Researcher: The target is a PadR family transcriptional regulator from an unclassified Curtobacterium.

Target sequence: MDAIQRVTRPTASVLETMLGHRQPMWGLRLAKETSLAPATVYSLLARLERAGVVASSWEEETERPGPRRRLYELTQDGAIVAAAAVRAYAAKGTRAPRAAGLAGRTQ

Starting nanobody, numbered sequentially: QVQLVESGGGLVQAGGSLRLSCAASGIFDAIITVAWYRQDPGKQRALVARIGNFGNTYYDDSVKGRFTISRDNAKNTVHLQMNSLKPEDTAVYYCNAATYDTKPDYWGQGTQVTVSS

Predicted starting complex, target first:
């Protein structure tokens, strides 16, 4: 399991969301919960899967109409690495300007 | 260890408001996300709203625009402002915290919200 200690904010958000759920999720749900574009989420998930942090599987056969969905979850070792990465990201953001950043002055 | 205590539930008329609070004690800086779940009789708990360490929020579609989750790190509390309440919002509401540890999440005891027509 490779280290992912210097993650970007989008990656930290995806990992934080997956740590909060602890159940397999499809990518569009992750995009909705993180407010990231679906393409960004799928790119992050592909990288995380190659690194062994995330694994994917197909939804089991259902009577629900439509195609089966691809589900993503943290691997056992991936959850440990993800928690460390999110904690490290949060720590370097010990920041006075959180409210200022949220105010979006240049919107 | 983290202990969660909910408050602010009760009986309210439809159209009214309630403010739920979740007070965390213990190692608060170990918390990644705090969420509110609801449980209807005979059903599994369902996510209502979540707030993370980066200020990101999520709302179930059924409450979006009516409920607001907020976090007060100075007081180690998370609030759920519930406006425009409907009888369908009647449920036991639970506070949930996920931590940086790989252990299971922490849960409060729950607080009853009852909305009368």
């Amino acid at each position: 399991m490779d280290a992912i200690q210097r993650v970007t904010r989008p990656t930290a958000s995806v990992l934080e969301t997956m740590l909060g759920h602890r159940q397999p999720m499809w990518g569009l749900r992750l995009a909705k919960e993180t407010s990231l574009a679906p393409a960004t989420v799928y790119s992050l998930l592909a990288r995380l899967e190659r690194a062994g942090v995330v694994a994917s599987s197909w939804e089991e056969e259902t009577e629900r109409p439509g195609p089966r969905r691809r589900l993503y979850e943290l691997t056992q070792d991936g959850a440990i690495v993800a928690a460390a990465a999110v904690r490290a990201y949060a720590a370097k953001g010990t920041r006075a300007p959180r409210a200022a950043g949220l105010a979006g002055r240049t919107q | 260890q983290v202990q969660l205590v909910e408050s602010g539930g009760g009986l309210v008329q439809a159209g009214g408001s309630l403010r739920l609070s979740c007070a965390a004690s213990g190692i608060f800086d170990a918390i990644i996300t705090v969420a509110w779940y609801r449980q209807d009789p005979g059903k599994q708990r369902a996510l209502v709203a979540r707030i993370g360490n980066f200020g990101n929020t999520y709302y179930d579609d059924s409450v979006k625009g009516r409920f607001t989750i907020s976090r007060d790190n100075a007081k180690n509390t998370v609030h759920l402002q519930m406006n425009s309440l409907k009888p369908e919002d009647t449920a036991v509401y639970y506070c949930n915290a996920a931590t940086y540890d790989t252990k299971p999440d922490y849960w409060g005891q729950g607080t009853q919200v009852t909305v009368s027509s």

All structures and outcomes here are computed, and none is measured.

What does N56T+Y100I+T102V do, across the binder's CDR2 and CDR3?

Modeller: Predicted affinity is essentially unchanged, so the starting design remains the incumbent, our running best. Binder Tyr100 lies against target Val86 and Arg87, whereas Ile100 meets Ala83. Position 102 moves from target Ile80 to Ala79, and Thr56, like the asparagine, only grazes the target. The pose shifts, apparently exchanging comparable contacts.

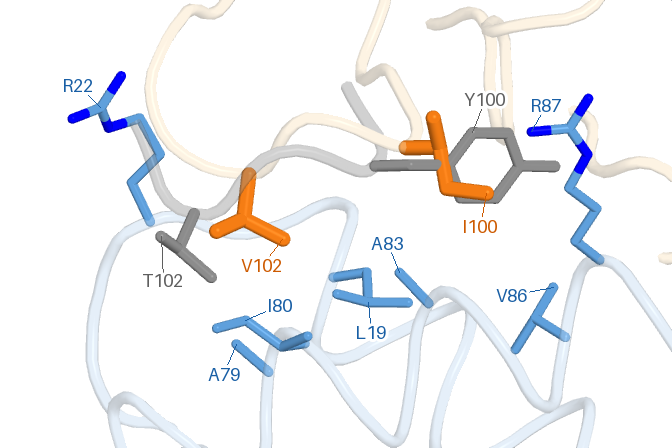
Y100I and T102V near target Ala79, Ile80, Ala83, Val86 and Arg87, with old side chains gray, new ones orange and target residues blue. In every panel, a dashed line is a polar contact in that particular model; only those that persist from model to model count as bonds in the text.

Researcher: And G52I+N56H+Y58S, all in CDR2?

Modeller: It falls far behind in the prediction, with no reliable pose. Binder Gly52 and Asn56 only brush target Glu16, but Tyr58 rests against target Arg29, Lys32 and Glu33 and hydrogen-bonds to Arg29. Losing that ring is a plausible cause, though the substitutions aren't separated.

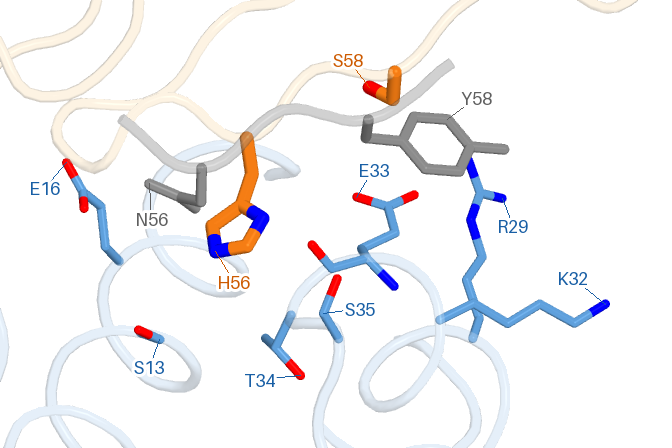
N56H and Y58S with target Ser13, Glu16, Arg29, Lys32 and Glu33.

Researcher: What about R50Y alone, in CDR2?

Modeller: It is predicted to impair binding severely, and no convincing complex emerges. Binder Arg50 forms a salt bridge with target Glu33 and both packs against and hydrogen-bonds to His21. Tyrosine cannot supply the positive charge, which probably matters beside that glutamate.

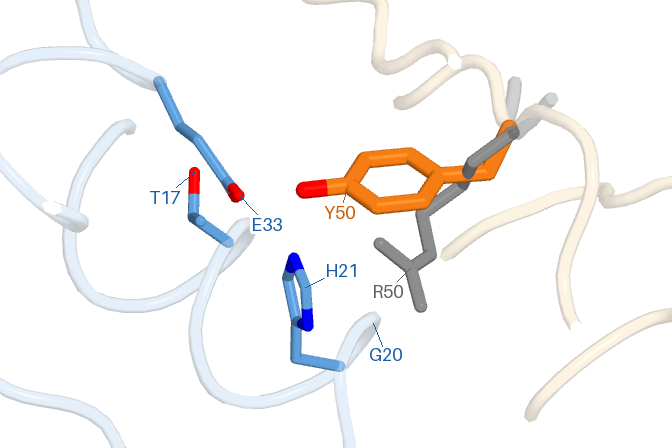
R50Y with target Thr17, Gly20, His21 and Glu33.

Researcher: How does Y58E fare?

Modeller: Predicted affinity is much lower, and the pose is uncertain. Glutamate might seem suited to target Arg29 and Lys32, but Glu33 shares that patch and could repel it. It also lacks the flat ring that binder Tyr58 lays against these long side chains.

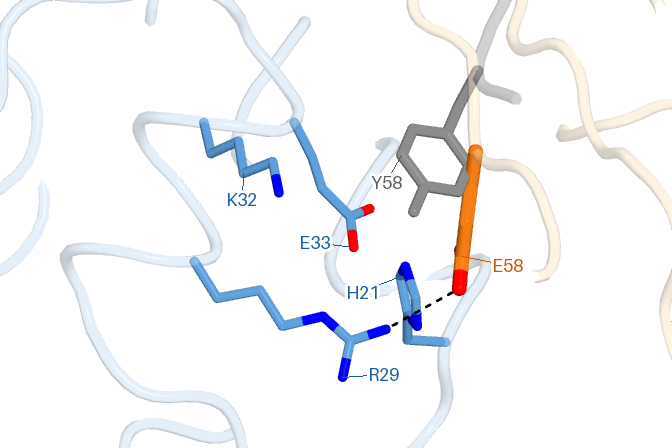
Y58E with target His21, Arg29, Lys32 and Glu33.

Researcher: What happens with T33A+F54L+Y58N, spanning CDR1 and CDR2?

Modeller: This mutant underperforms badly in silico and has no dependable pose. In the incumbent, binder Thr33 leans on target Glu16, while Phe54 sits among target Ala12, Ser13, Glu16, Tyr89 and Ala90. All the replacements are smaller. Given Y58E, I suspect the missing Tyr58, but cannot isolate it.

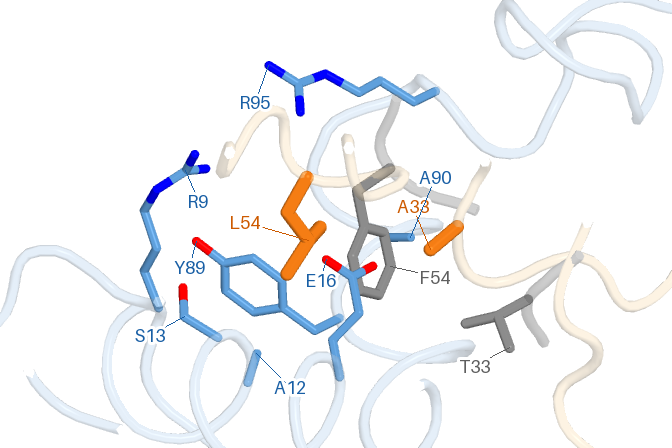
F54L and T33A with target Ala12, Ser13, Glu16, Tyr89 and Ala90.

Researcher: And A30S+F54L+Y100F, with a substitution in each CDR?

Modeller: It comes out level in the prediction, so the incumbent stays. Binder Leu54 keeps the backbone hydrogen bond to target Arg9, adds another to Glu16, and still nestles against Ala12 and Tyr89. Phe100 contacts target Ala83 and Arg87, while Ser30 just skims Arg87. Leucine thus looks tolerable at 54, strengthening the suspicion about Tyr58.

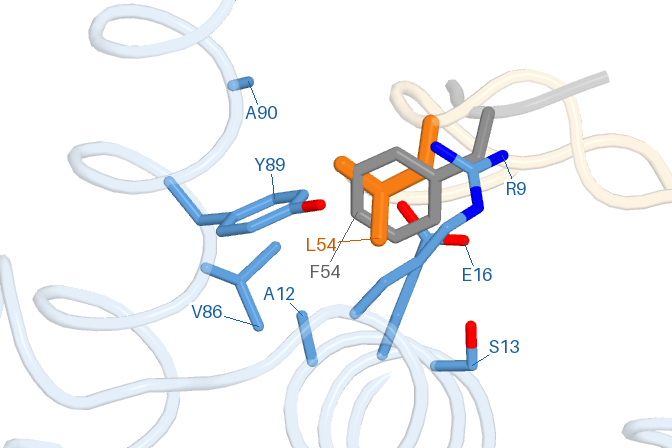
F54L with target Arg9, Ala12, Glu16, Tyr89 and Ala90.

Researcher: What does T33S+G52Y+F54L give?

Modeller: It comes out ahead in the prediction and becomes the incumbent. Where binder Gly52 hardly reached the target, Tyr52 lies against target Glu16 and Thr17 and hydrogen-bonds to Glu33. Leu54 occupies the old phenylalanine site, and Ser33 has no steady contact. As the pose shifts, binder Thr99 gains a backbone hydrogen bond to target Arg22, and Arg50 loses its hold on His21. Filling space with a polar-tipped ring may explain the gain, though G52Y isn't tested alone.

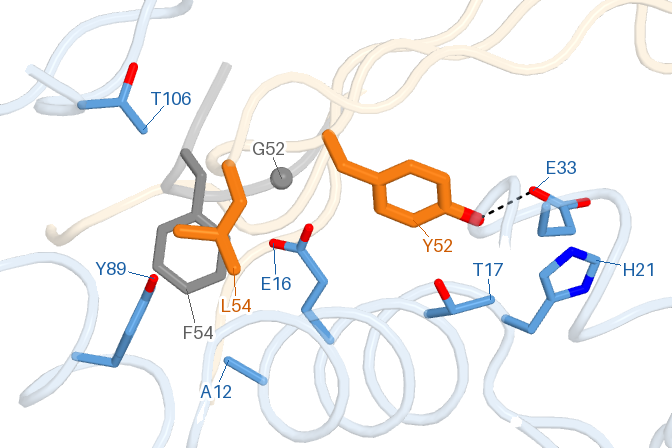
F54L and G52Y with target Ala12, Glu16, Thr17, Glu33 and Tyr89.

Researcher: From there, what about F28T+Y52I+L54R?

Modeller: The mutant is predicted to destabilize the complex greatly, leaving no trustworthy pose. It removes the binder's Phe28 ring from target Gly101 and the Tyr52 group that bonds to Glu33. It also brings a charge to the largely nonpolar site of Leu54, near target Arg9. Any of these could contribute.

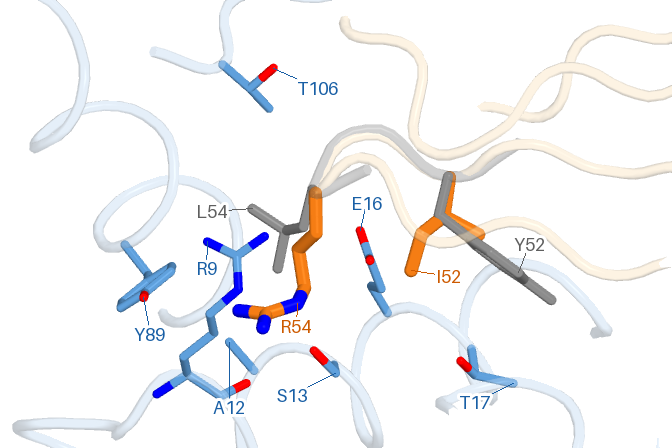
L54R and Y52I laid onto the earlier design's pose, with target Arg9, Ala12, Glu16, Thr17 and Tyr89.

Researcher: How about I32V, in CDR1?

Modeller: Predicted affinity is higher, and this is the new incumbent. Binder Val32 contacts target Glu16 and Leu19 just as isoleucine does, so the contacts don't explain the gain. Perhaps the shorter branched side chain fits more easily against that helix.

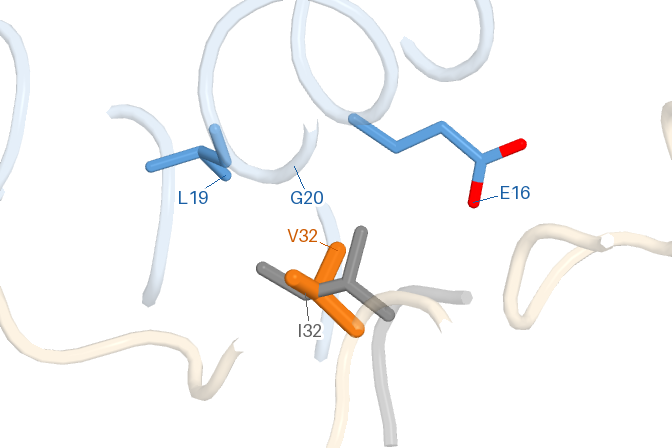
I32V with target Glu16, Leu19 and Gly20.

Researcher: And Y100M, in CDR3?

Modeller: That underperforms in silico. Binder Tyr100 now spans target Leu19, Ala83, Val86 and Arg87, while Met100 retains only Val86 and Arg87. In this setting, the slimmer, more flexible side chain seems to cover the patch less well.

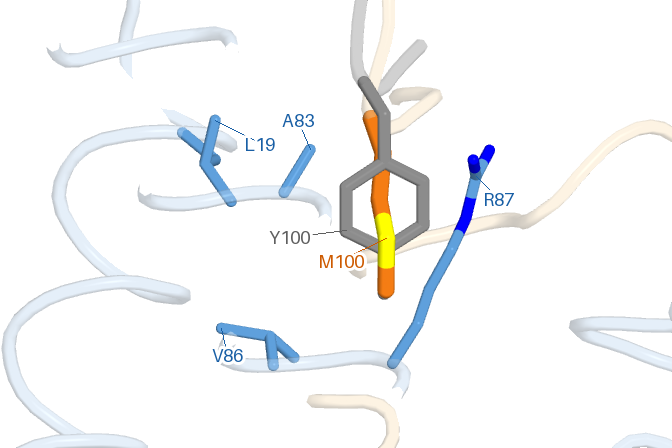
Y100M with target Leu19, Ala83, Val86 and Arg87.

Researcher: What comes of R50Y+Y58E+K103E?

Modeller: It is far behind in the prediction, without a credible pose. Binder Arg50 only brushes target Gly20 and His21 in this incumbent, but Tyr58 still covers Arg29, Lys32 and Glu33. R50Y and Y58E each fare badly alone in the starting design. That leaves little to infer about Lys103, which bonds to target Arg22 through the backbone.

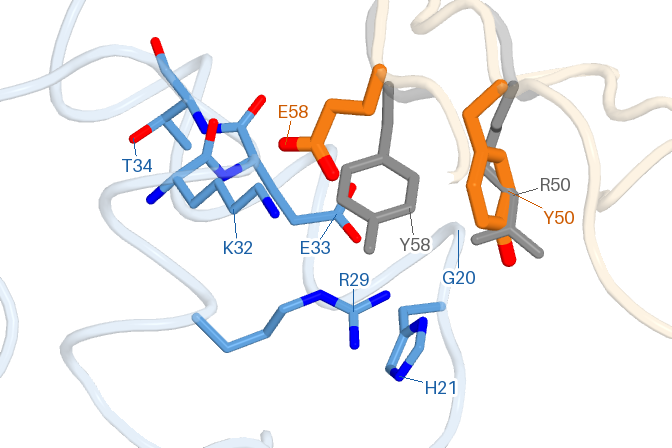
Y58E and R50Y laid onto the earlier design's pose, with target His21, Arg29, Lys32 and Glu33.

Researcher: And Y58E by itself on this incumbent?

Modeller: Predicted affinity is again much lower, this time with a pose to inspect. Binder Glu58 makes a salt bridge with target Arg29 and a hydrogen bond to His21, but sits close to the like-charged Glu33. Packing against Arg29 and Lys32 disappears, as does the bond from binder Tyr52 to Glu33. The new salt bridge apparently cannot repay those costs.

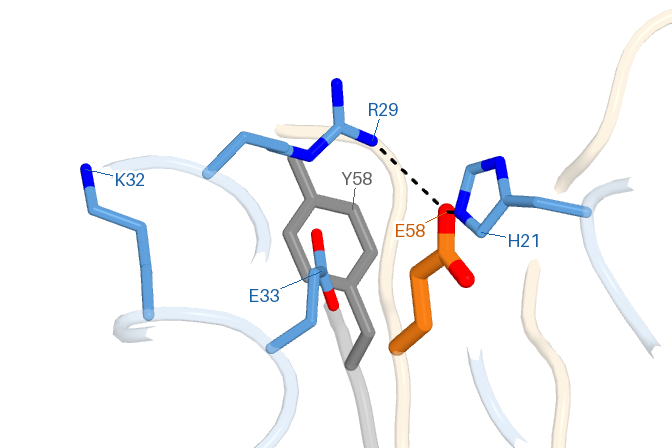
Y58E with target His21, Arg29, Lys32 and Glu33.

Researcher: What about G55S+Y58S+Y100L?

Modeller: Binding is predicted to be badly impaired, and the binder's placement is unresolved. Binder Gly55 scarcely meets target Glu16, while the other substitutions strip the rings from the target's Arg29 and Val86 patches. The result fits a need for Tyr58, although Ser55 and Leu100 may share the blame.

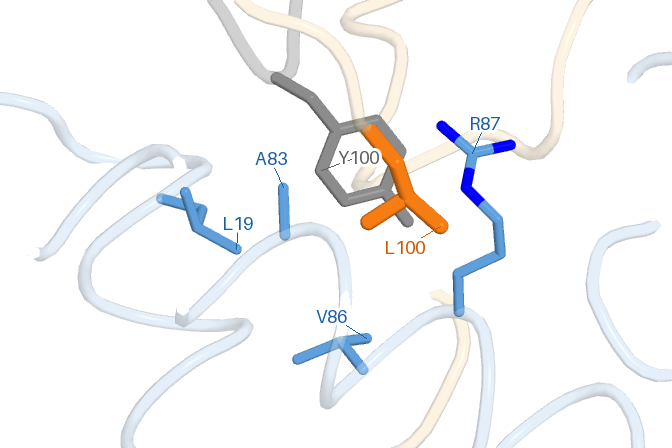
Y100L with target Leu19, Ala83, Val86 and Arg87.

Researcher: How does N53F+Y100M+D105T do, across CDR2 and CDR3?

Modeller: It outperforms the incumbent in silico and replaces it. Binder Phe53 keeps the asparagine's backbone hydrogen bond to target Glu16 and adds packing against Val86, Ala100 and Gly101. Met100 touches target Ala83, Val86 and Arg87, missing Leu19. Thr105 rests against target Arg22, where aspartate made a salt bridge, and binder Asp101 loses its backbone bond to Arg22.

The pose shifts and engages more of the target's C-terminal tail. Binder Phe28 meets Ala103 and Gly104, and Ile31 bonds backbone to backbone with Leu102. Since Y100M alone is unfavorable, the gain probably comes from the other substitutions or the combination, with Phe53's nonpolar packing a reasonable candidate.

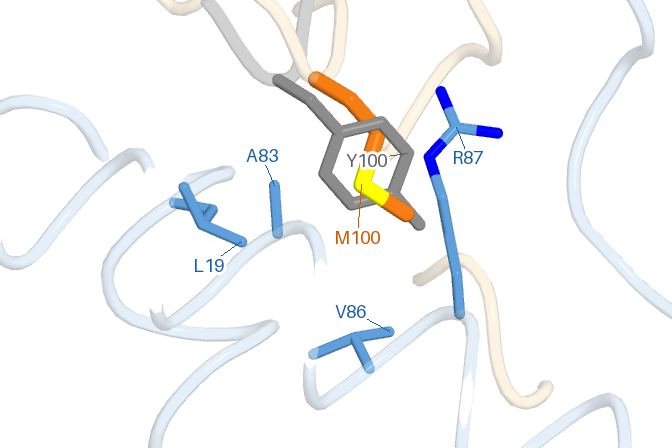
Y100M with target Leu19, Ala83, Val86 and Arg87.

Researcher: What does A30Q+L54Y+T102D do to that design?

Modeller: Predicted affinity is far lower, and no pose is well supported. Binder Leu54 fits among target Ala12, Glu16, Val86, Tyr89 and Ala90. Phenylalanine fits there in the starting design, so a ring alone is an unlikely explanation, though tyrosine's hydroxyl could be unwelcome. Alternatively, charge may not suit binder position 102 beside target Ala79, or Gln30 may crowd target Arg87 and Leu102.

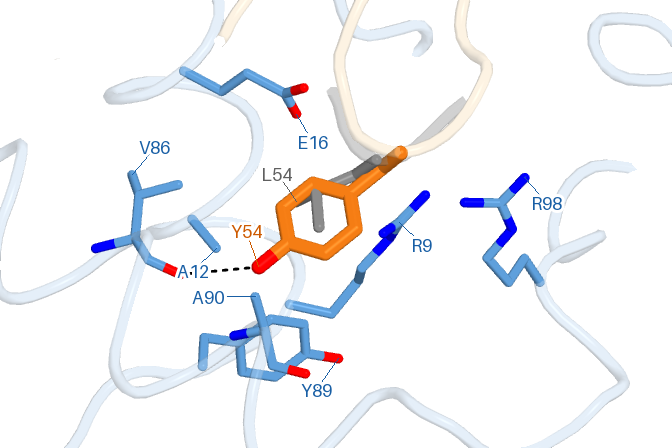
L54Y with target Ala12, Glu16, Val86, Tyr89 and Ala90.

Researcher: And V32I+S33N+Y58W?

Modeller: The prediction puts it far behind. Binder Ile32 keeps target Glu16 and Leu19, but Asn33 loses serine's hydrogen bond to the target's Gly20 backbone. Trp58 packs only against Glu33, giving up Arg29 and Lys32. The pose shifts, and binder Phe28 and Ile31 lose their recent gains on the tail. An aromatic ring at 58 may not be enough, though this mutant also reverses the favorable I32V.

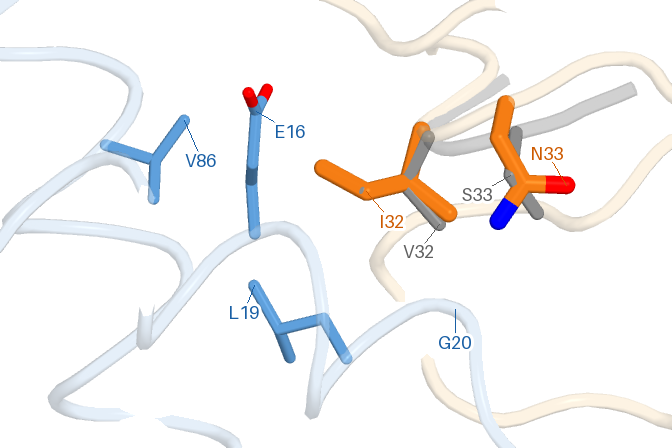
V32I and S33N with target Glu16, Leu19, Gly20 and Val86.

Researcher: What about I31S, in CDR1?

Modeller: It makes no appreciable difference in silico, so the incumbent stays. Binder Ser31 gives up isoleucine's packing and backbone bond with target Leu102. In the shifted pose, Phe28 leaves target Ala103 and Gly104, and Ser33 loses its bond to Gly20. Binder Asp101 gains a salt bridge and backbone bond with target Arg22, which may compensate.

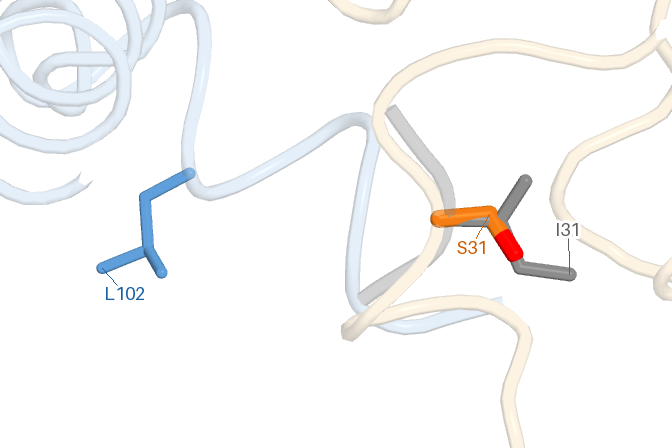
I31S with target Leu102.

Researcher: And T102G, in CDR3?

Modeller: Predicted affinity is about the same, and the substitution isn't carried forward. Binder Gly102 loses threonine's contact with target Ala79 but retains the backbone hydrogen bond to Arg22. That suggests the side chain contributes little here.

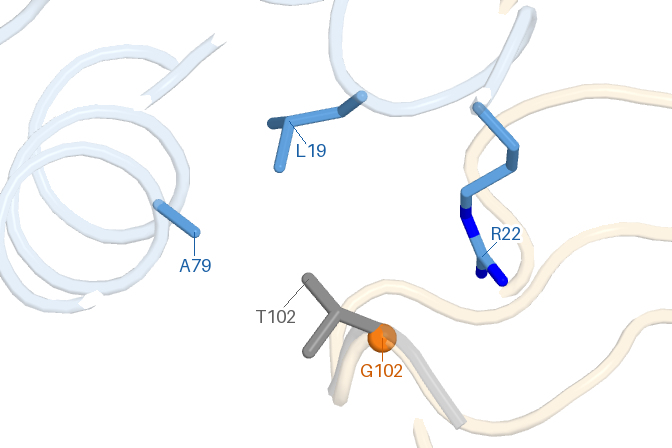
T102G with target Leu19, Arg22 and Ala79.

Researcher: How does S33L+F53P+N56H turn out?

Modeller: It is predicted to destabilize the complex severely. Binder Leu33 touches target Gly20 without serine's hydrogen bond. Pro53, which has no backbone NH, loses the bond to target Glu16 along with the ring's packing against Val86, Ala100 and Gly101. His56 bonds to target Glu16 and Thr17, whereas Asn56 bonds to Arg9, Ser13 and Glu16.

The pose shifts, separating binder Phe28 from target Ala103 and Gly104 and breaking Asp29's salt bridge with Arg87. New bonds from binder Tyr52 to His21 and Leu54 to Arg9 apparently fall short. Proline is a natural suspect, but it isn't isolated.

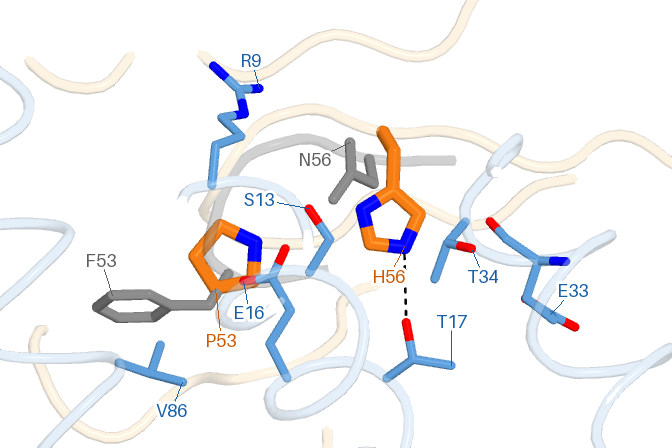
N56H and F53P with target Arg9, Ser13, Glu16, Thr17 and Val86.

Researcher: Which design is best overall?

Modeller: The one carrying I32V+T33S+G52Y+N53F+F54L+Y100M+D105T. It comes out far ahead of the start in the prediction, with a confidently modelled interface.

Its sequence is: QVQLVESGGGLVQAGGSLRLSCAASGIFDAIVSVAWYRQDPGKQRALVARIYFLGNTYYDDSVKGRFTISRDNAKNTVHLQMNSLKPEDTAVYYCNAATMDTKPTYWGQGTQVTVSS

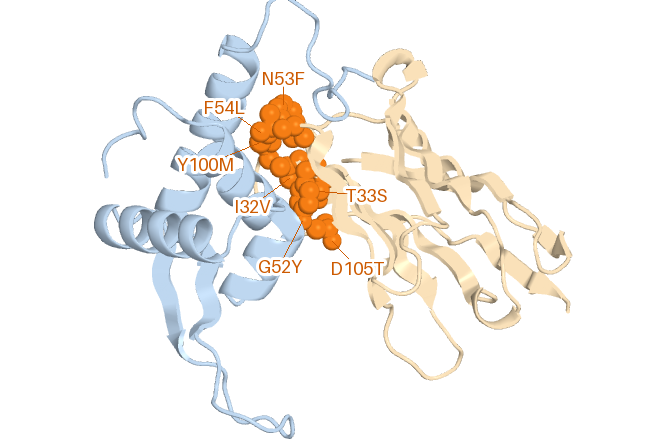
The whole final complex, with the target pale blue, the binder pale orange and side chains that differ from the start as orange spheres.

Researcher: So what does this target want from a binder?

Modeller: The predictions favor a CDR2 that covers the target's helical surface around Glu16 and Glu33. The clearest preferences are binder Tyr58, lying across target Arg29, Lys32 and Glu33, and Arg50, offering positive charge to Glu33. Supported only in combinations are Tyr52, which reaches Glu33, and Phe53, which packs between Val86 and the tail while its backbone bonds to Glu16. Binder position 54 accepts nonpolar leucine or phenylalanine against target Ala12 and Tyr89.

In CDR1, they favor valine over isoleucine at 32, against target Glu16 and Leu19, and the best design has a small serine at 33 bonding to Gly20. CDR3 supplies backbone bonds to target Arg22 and a large hydrophobic side chain at 100 over Val86 and Arg87, where tyrosine beats methionine in the only direct comparison. Binder side chains at 31 and 102 appear more dispensable.

The predictions argue against replacing Tyr58, especially with an acid, and against tyrosine at 50. More tentatively, since these appear only alongside other substitutions, they discourage bulkier residues at 33, isoleucine at 52, proline at 53, and arginine or tyrosine at 54.